The starting design is a nanobody that sits against a loop and a helical face of KDA11_01125, a UPF0102 protein from an unclassified Candidatus Saccharibacteria organism.

Target: MTNYSIGRYAEQVASEYLMNNGYKIVDRNWRTRWCEIDIVAHKNNCLYFCEVKYRKNTNHGHGLEYITKNKITKMQLSAELWVNTYSYEGDYSLSAISISGDNFILDSFIQSIT

Starting nanobody: QVQLVESGGGLVQAGDSLRLSCAASGRLDRIVAMGWFRQAPGKERERVASIFLPADVTDYADSVKGRFTISRDNAKRTLYLQMNTLKPEDTAVYYCAALDSRGEDYWGQGTQVTVSS

Numbering is sequential along each chain, not an antibody scheme. Binder Ala33, Phe37, Ser50, Ala97 and Leu99 surround the target's loop residue Trp34, while CDR2 and CDR3 reach the target's helical face from Asn70 to Asn84. All structures and effects here come from comparing computer predictions, not from measurement. Each variant is built on the baseline, the best design so far.

Problem: In CDR2, Phe52 packs against target Lys74 and Leu77, while Pro54 and Asp56 make no lasting contact. What does F52W/P54E/D56G do to predicted affinity?

Solution: It raises it, and this variant becomes the baseline. Trp52 spans target Cys35 and Leu77, and framework Arg47 gains a hydrogen bond to target Trp34's backbone, though some packing elsewhere disappears. The larger ring may help, but the replacements are not tested separately.

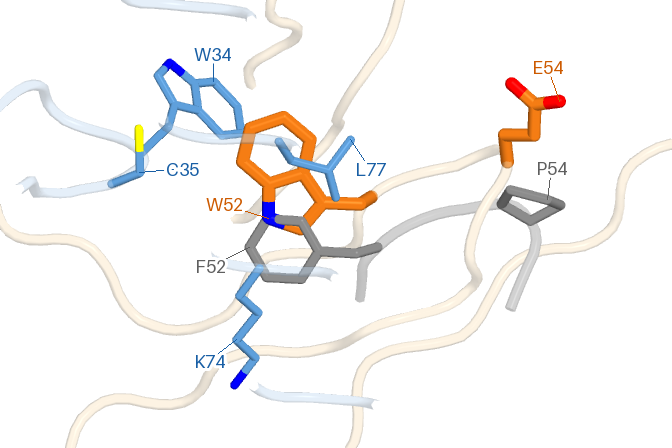
F52W and P54E near target Trp34, Cys35, Lys74 and Leu77, with old side chains gray, new ones orange and target residues blue. In every panel, a dashed line is a polar contact in that particular model; the text follows the consensus of the predictions, so the two can differ.

Problem: CDR3's Ala97 and Leu99 both rest on target Trp34, and Leu99 also meets target Leu81. Does A97W/L99Y gain or lose predicted affinity?

Solution: It loses heavily, with no reliable binding pose. Two added aromatic rings probably crowd the space target Trp34 occupies.

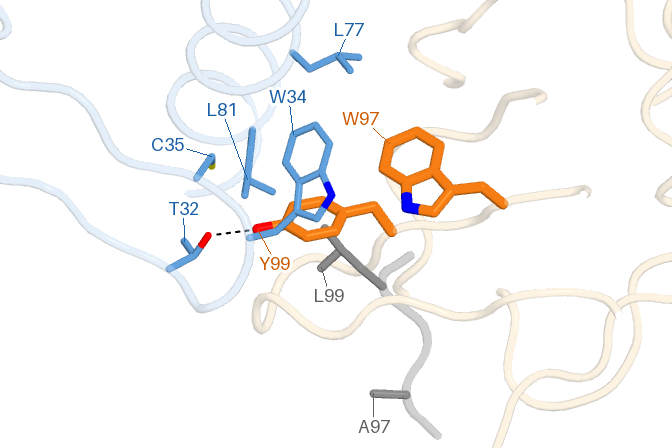
A97W and L99Y near target Trp34, Leu77 and Leu81.

Problem: CDR1's Gly35 and CDR3's Ala98 graze target Trp34. CDR3's Asp105 hydrogen-bonds to it and salt-bridges target Arg33. Does G35P/A98V/D105Q lose predicted affinity?

Solution: Yes, a great deal, and its placement becomes uncertain. Proline may distort the strand beside target Trp34, though any of the three could contribute.

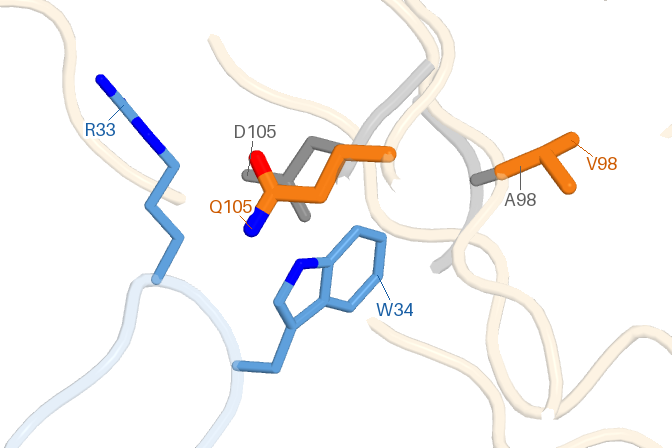
A98V and D105Q overlaid on the baseline pose, with target Arg33 and Trp34.

Problem: In CDR3, Ala98 skims target Trp34 and Gly103 skims target Leu81. How would A98L/G103W change the modelled interaction?

Solution: It would weaken it greatly. Trp103 packs against target Glu80, Leu81 and Asn84, and Arg47 and Trp52 add contacts, so the contacts alone don't explain the drop.

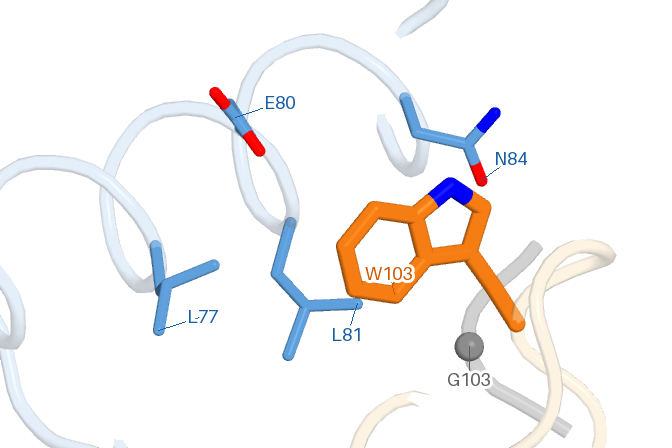
G103W with target Leu77, Glu80, Leu81 and Asn84.

Problem: Gly35 brushes target Trp34, and Ala97 packs against it. Is G35I/A97R predicted to harm or help the complex?

Solution: It is very harmful, leaving no trustworthy pose. A branched side chain and a long charged one likely cannot fit where two tiny residues sat.

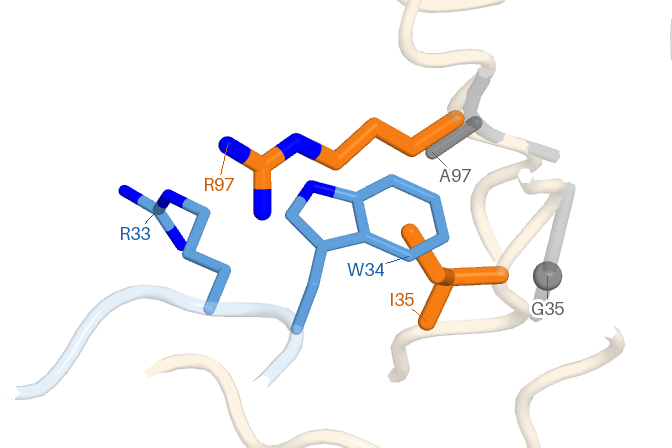
G35I and A97R overlaid on the baseline pose, with target Arg33 and Trp34.

Problem: CDR1's Ala33 leans on target Trp34, and Leu99 on target Trp34 and Leu81. What does A33I/L99F do to predicted affinity?

Solution: It lowers it sharply. Both replacements keep those partners, but Arg47 loses its hydrogen bond to the target backbone. Extra bulk may nudge the target loop out of position.

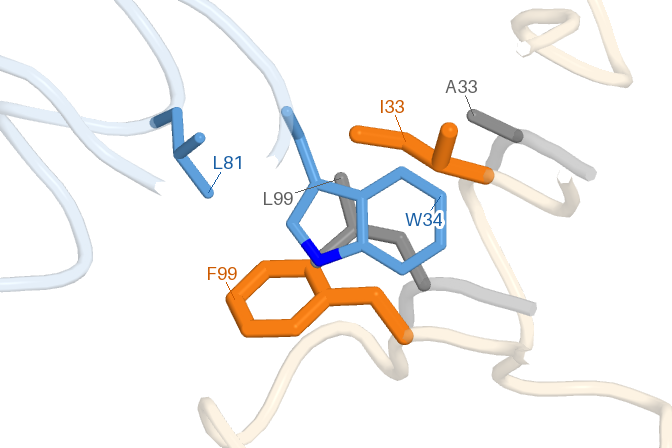
A33I and L99F with target Trp34 and Leu81.

Problem: CDR1's Arg30 and CDR3's Asp100 have no stable partner, and CDR2's Ala55 lightly touches target Thr73 and Leu77. Does R30N/A55G/D100S gain or lose predicted affinity?

Solution: Neither; it is about conserved, and the baseline stays. Asn30 and Gly55 make no steady contact, and Ser100 only grazes target Leu81, suggesting these positions are peripheral.

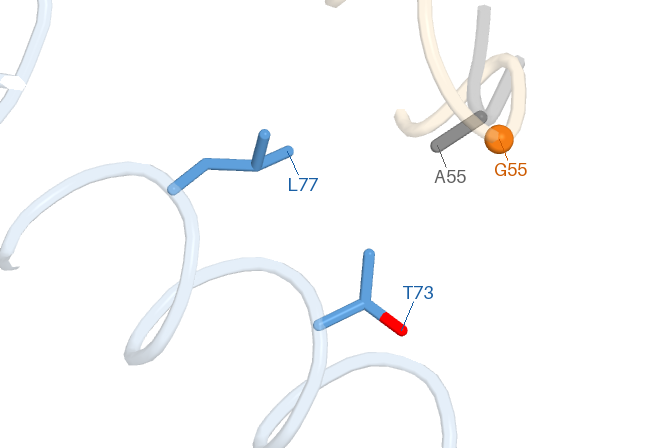
A55G with target Thr73 and Leu77.

Problem: Trp52 lies against target Cys35 and Leu77, while Ala98 scarcely reaches target Trp34. Does W52A/A98F lose predicted affinity?

Solution: Yes. Ala52 only skims target Thr73 and Leu77, and Phe98 adds no real packing. Binder Val32, Val57 and Asp59 regain their starting contacts, but apparently cannot make up for the missing ring.

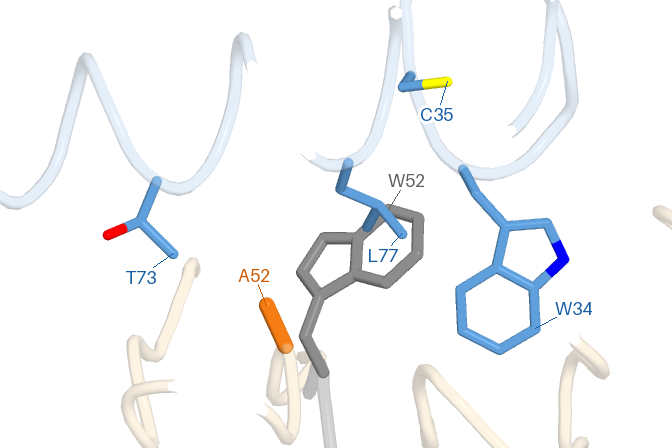
W52A with target Trp34, Cys35, Thr73 and Leu77.

Problem: CDR3's Ser101 has a backbone hydrogen bond with target Asn84, and Asp105 engages target Arg33 and Trp34. How would S101L/D105T change the modelled interaction?

Solution: It likely wouldn't, so the baseline stands. Leu101 loses the hydrogen bond and Thr105 the salt bridge, but threonine both hydrogen-bonds to and packs against target Trp34, perhaps compensating.

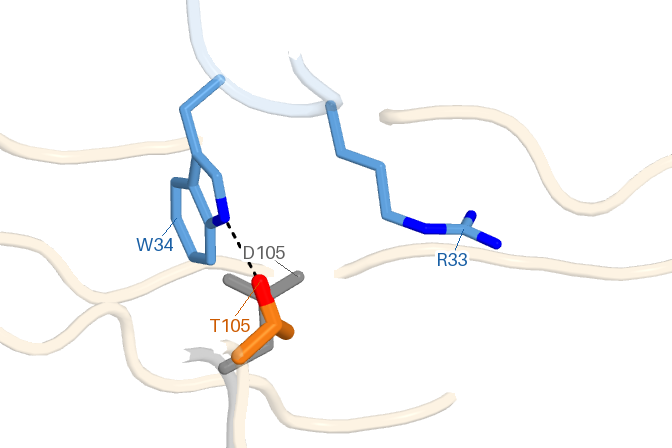
D105T with target Arg33 and Trp34.

Problem: CDR2's Asp59 salt-bridges target Lys74, Ser101 bonds with target Asn84, and Gly103 brushes target Leu81. Is D59Q/S101Y/G103I predicted to be harmful or helpful?

Solution: Very harmful. Ile103 packs against target Leu81 and Thr85, but neutral Gln59 cannot keep the salt bridge and Tyr101 hardly touches target Asn84. Lost polar contacts and bulk at binder position 103 are both plausible causes.

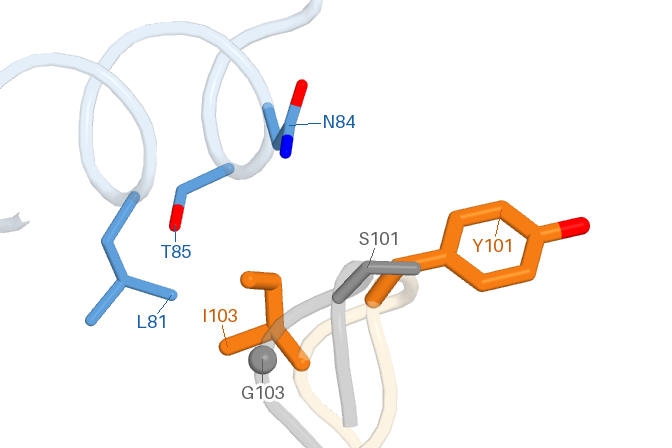
S101Y and G103I with target Leu81, Asn84 and Thr85.

Problem: Gly35 and Ala97 flank target Trp34, and Asp59 pairs with target Lys74. What does G35T/D59G/A97N do to predicted affinity?

Solution: It lowers it steeply, and no dependable pose emerges. The variant removes an ion pair and puts larger, polar groups beside the target's tryptophan; either could be costly.

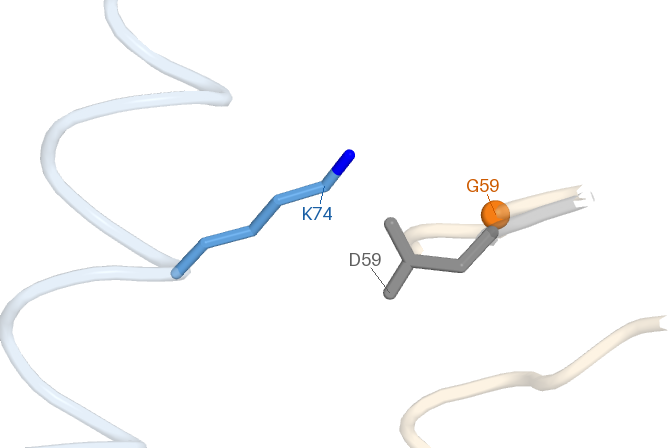
D59G overlaid on the baseline pose, with target Lys74.

Problem: CDR1's Met34 barely meets target Trp34, while CDR2's Ser50 packs against it. Does M34F/S50T gain or lose predicted affinity?

Solution: It loses affinity. Both positions keep their contacts, but Arg47's hydrogen bond disappears and binder Glu54 comes close to target Glu80. A small shift may be pushing these like charges together.

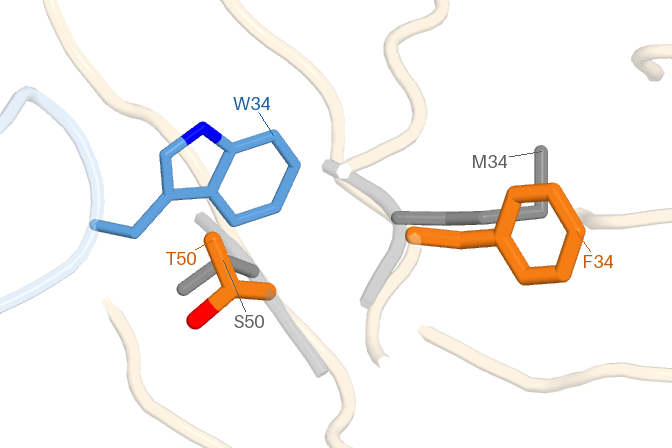
M34F and S50T with target Trp34.

Problem: Glu54 has no steady partner, and Asp105 contacts target Arg33 and Trp34. Does E54R/D105T lose predicted affinity?

Solution: No, it gains affinity and becomes the baseline. Arg54 forms a salt bridge with target Glu80, while Thr105 again bonds to and packs against target Trp34. Since D105T appeared earlier in a neutral variant, the new charge pair is the likelier cause.

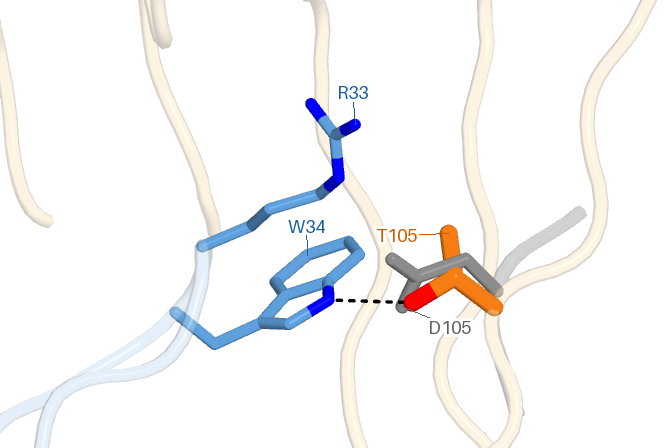
D105T with target Arg33 and Trp34.

Problem: Ser101 has its backbone hydrogen bond with target Asn84, and Gly103 grazes target Leu81 and Thr85. How would S101F/G103S change the modelled interaction?

Solution: It would strengthen it, and both replacements join the baseline. Phe101 packs against target Asn84, while Ser103 nestles against target Leu81 and Thr85 and hydrogen-bonds to the latter. Binder Arg102 also gains a hydrogen bond to target Ser87. Serine seems small enough to add a bond without crowding, though the pair shares the credit.

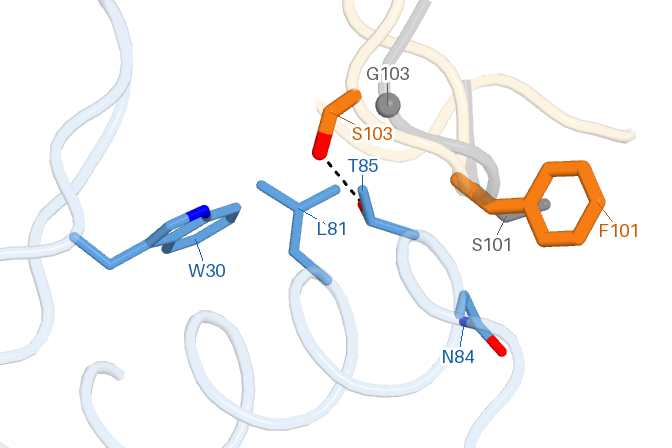
S101F and G103S with target Trp30, Leu81, Asn84 and Thr85.

Problem: Ala33 and Leu99 press on target Trp34, Leu99 also on target Leu81, and CDR3's Arg102 hydrogen-bonds to target Ser87 and the Asn84 backbone. Is A33D/L99Y/R102H predicted to be harmful or helpful?

Solution: Severely harmful, with no credible pose. A charge and a larger ring probably disrupt the pocket around target Trp34, and histidine lacks arginine's reach.

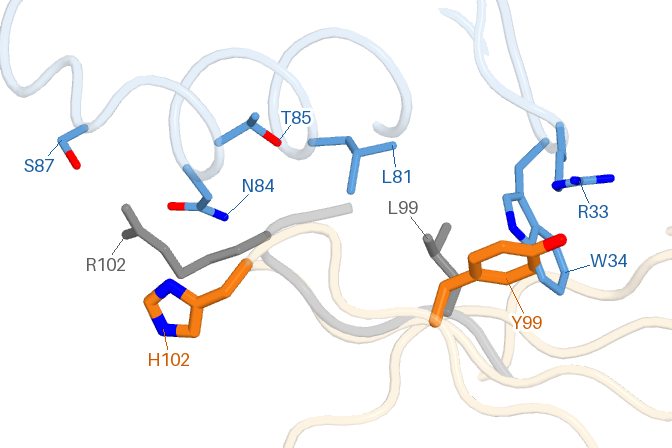
L99Y and R102H overlaid on the baseline pose, with target Trp34, Leu81, Asn84 and Ser87.

Problem: Asp100 skims target Leu81, while Ser103 packs against target Leu81 and Thr85 and hydrogen-bonds to Thr85. What does D100Q/S103L do to predicted affinity?

Solution: It lowers it considerably. Gln100 makes no lasting contact, and Leu103 extends its packing to target Thr32 but loses the hydrogen bond. As with tryptophan and isoleucine, bulk here looks unfavorable, though it is never tested alone.

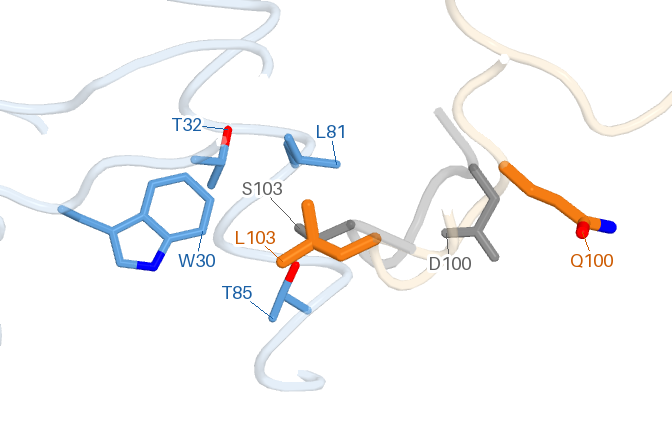
D100Q and S103L with target Trp30, Thr32, Leu81 and Thr85.

The best design carries F52W/P54R/D56G/S101F/G103S/D105T. It is predicted to bind far better than the start, with a confidently modelled interface.

Final nanobody: QVQLVESGGGLVQAGDSLRLSCAASGRLDRIVAMGWFRQAPGKERERVASIWLRAGVTDYADSVKGRFTISRDNAKRTLYLQMNTLKPEDTAVYYCAALDFRSETYWGQGTQVTVSS

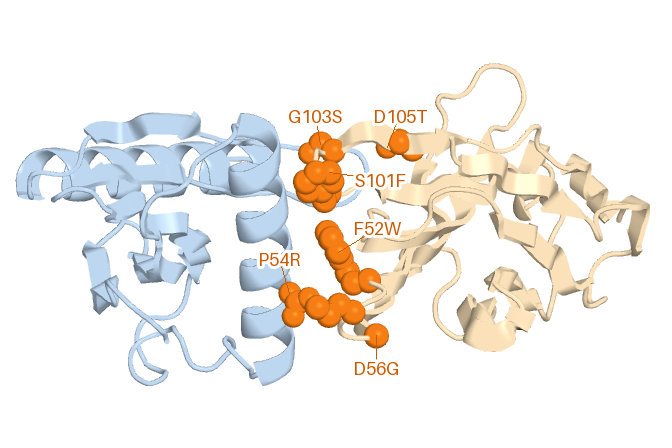
The final complex, with the target pale blue, the binder pale orange and side chains that differ from the start as orange spheres.

The predictions favor, above all, a snug pocket for target Trp34: small residues at binder positions 33, 35, 50 and 97, leucine at 99, and a hydrogen-bonding threonine or aspartate at 105. The framework supports this pocket, with Phe37 and Trp107 against target Arg33 and Arg47 bonded to the target loop's backbone.

Along the helical face, they favor a large aromatic at binder position 52 over target Cys35 and Leu77, and complementary charges, with Arg54 facing target Glu80 and Asp59 facing target Lys74. In CDR3, Phe101, Arg102 and a small, polar Ser103 cover target Leu81, Asn84, Thr85 and Ser87.

They disfavor added bulk or charge in the tryptophan pocket, large hydrophobic residues at binder position 103 and, more tentatively, an acidic residue near target Glu80. Most of this evidence comes from combined replacements, so the overall pattern is firmer than the verdict on any one position.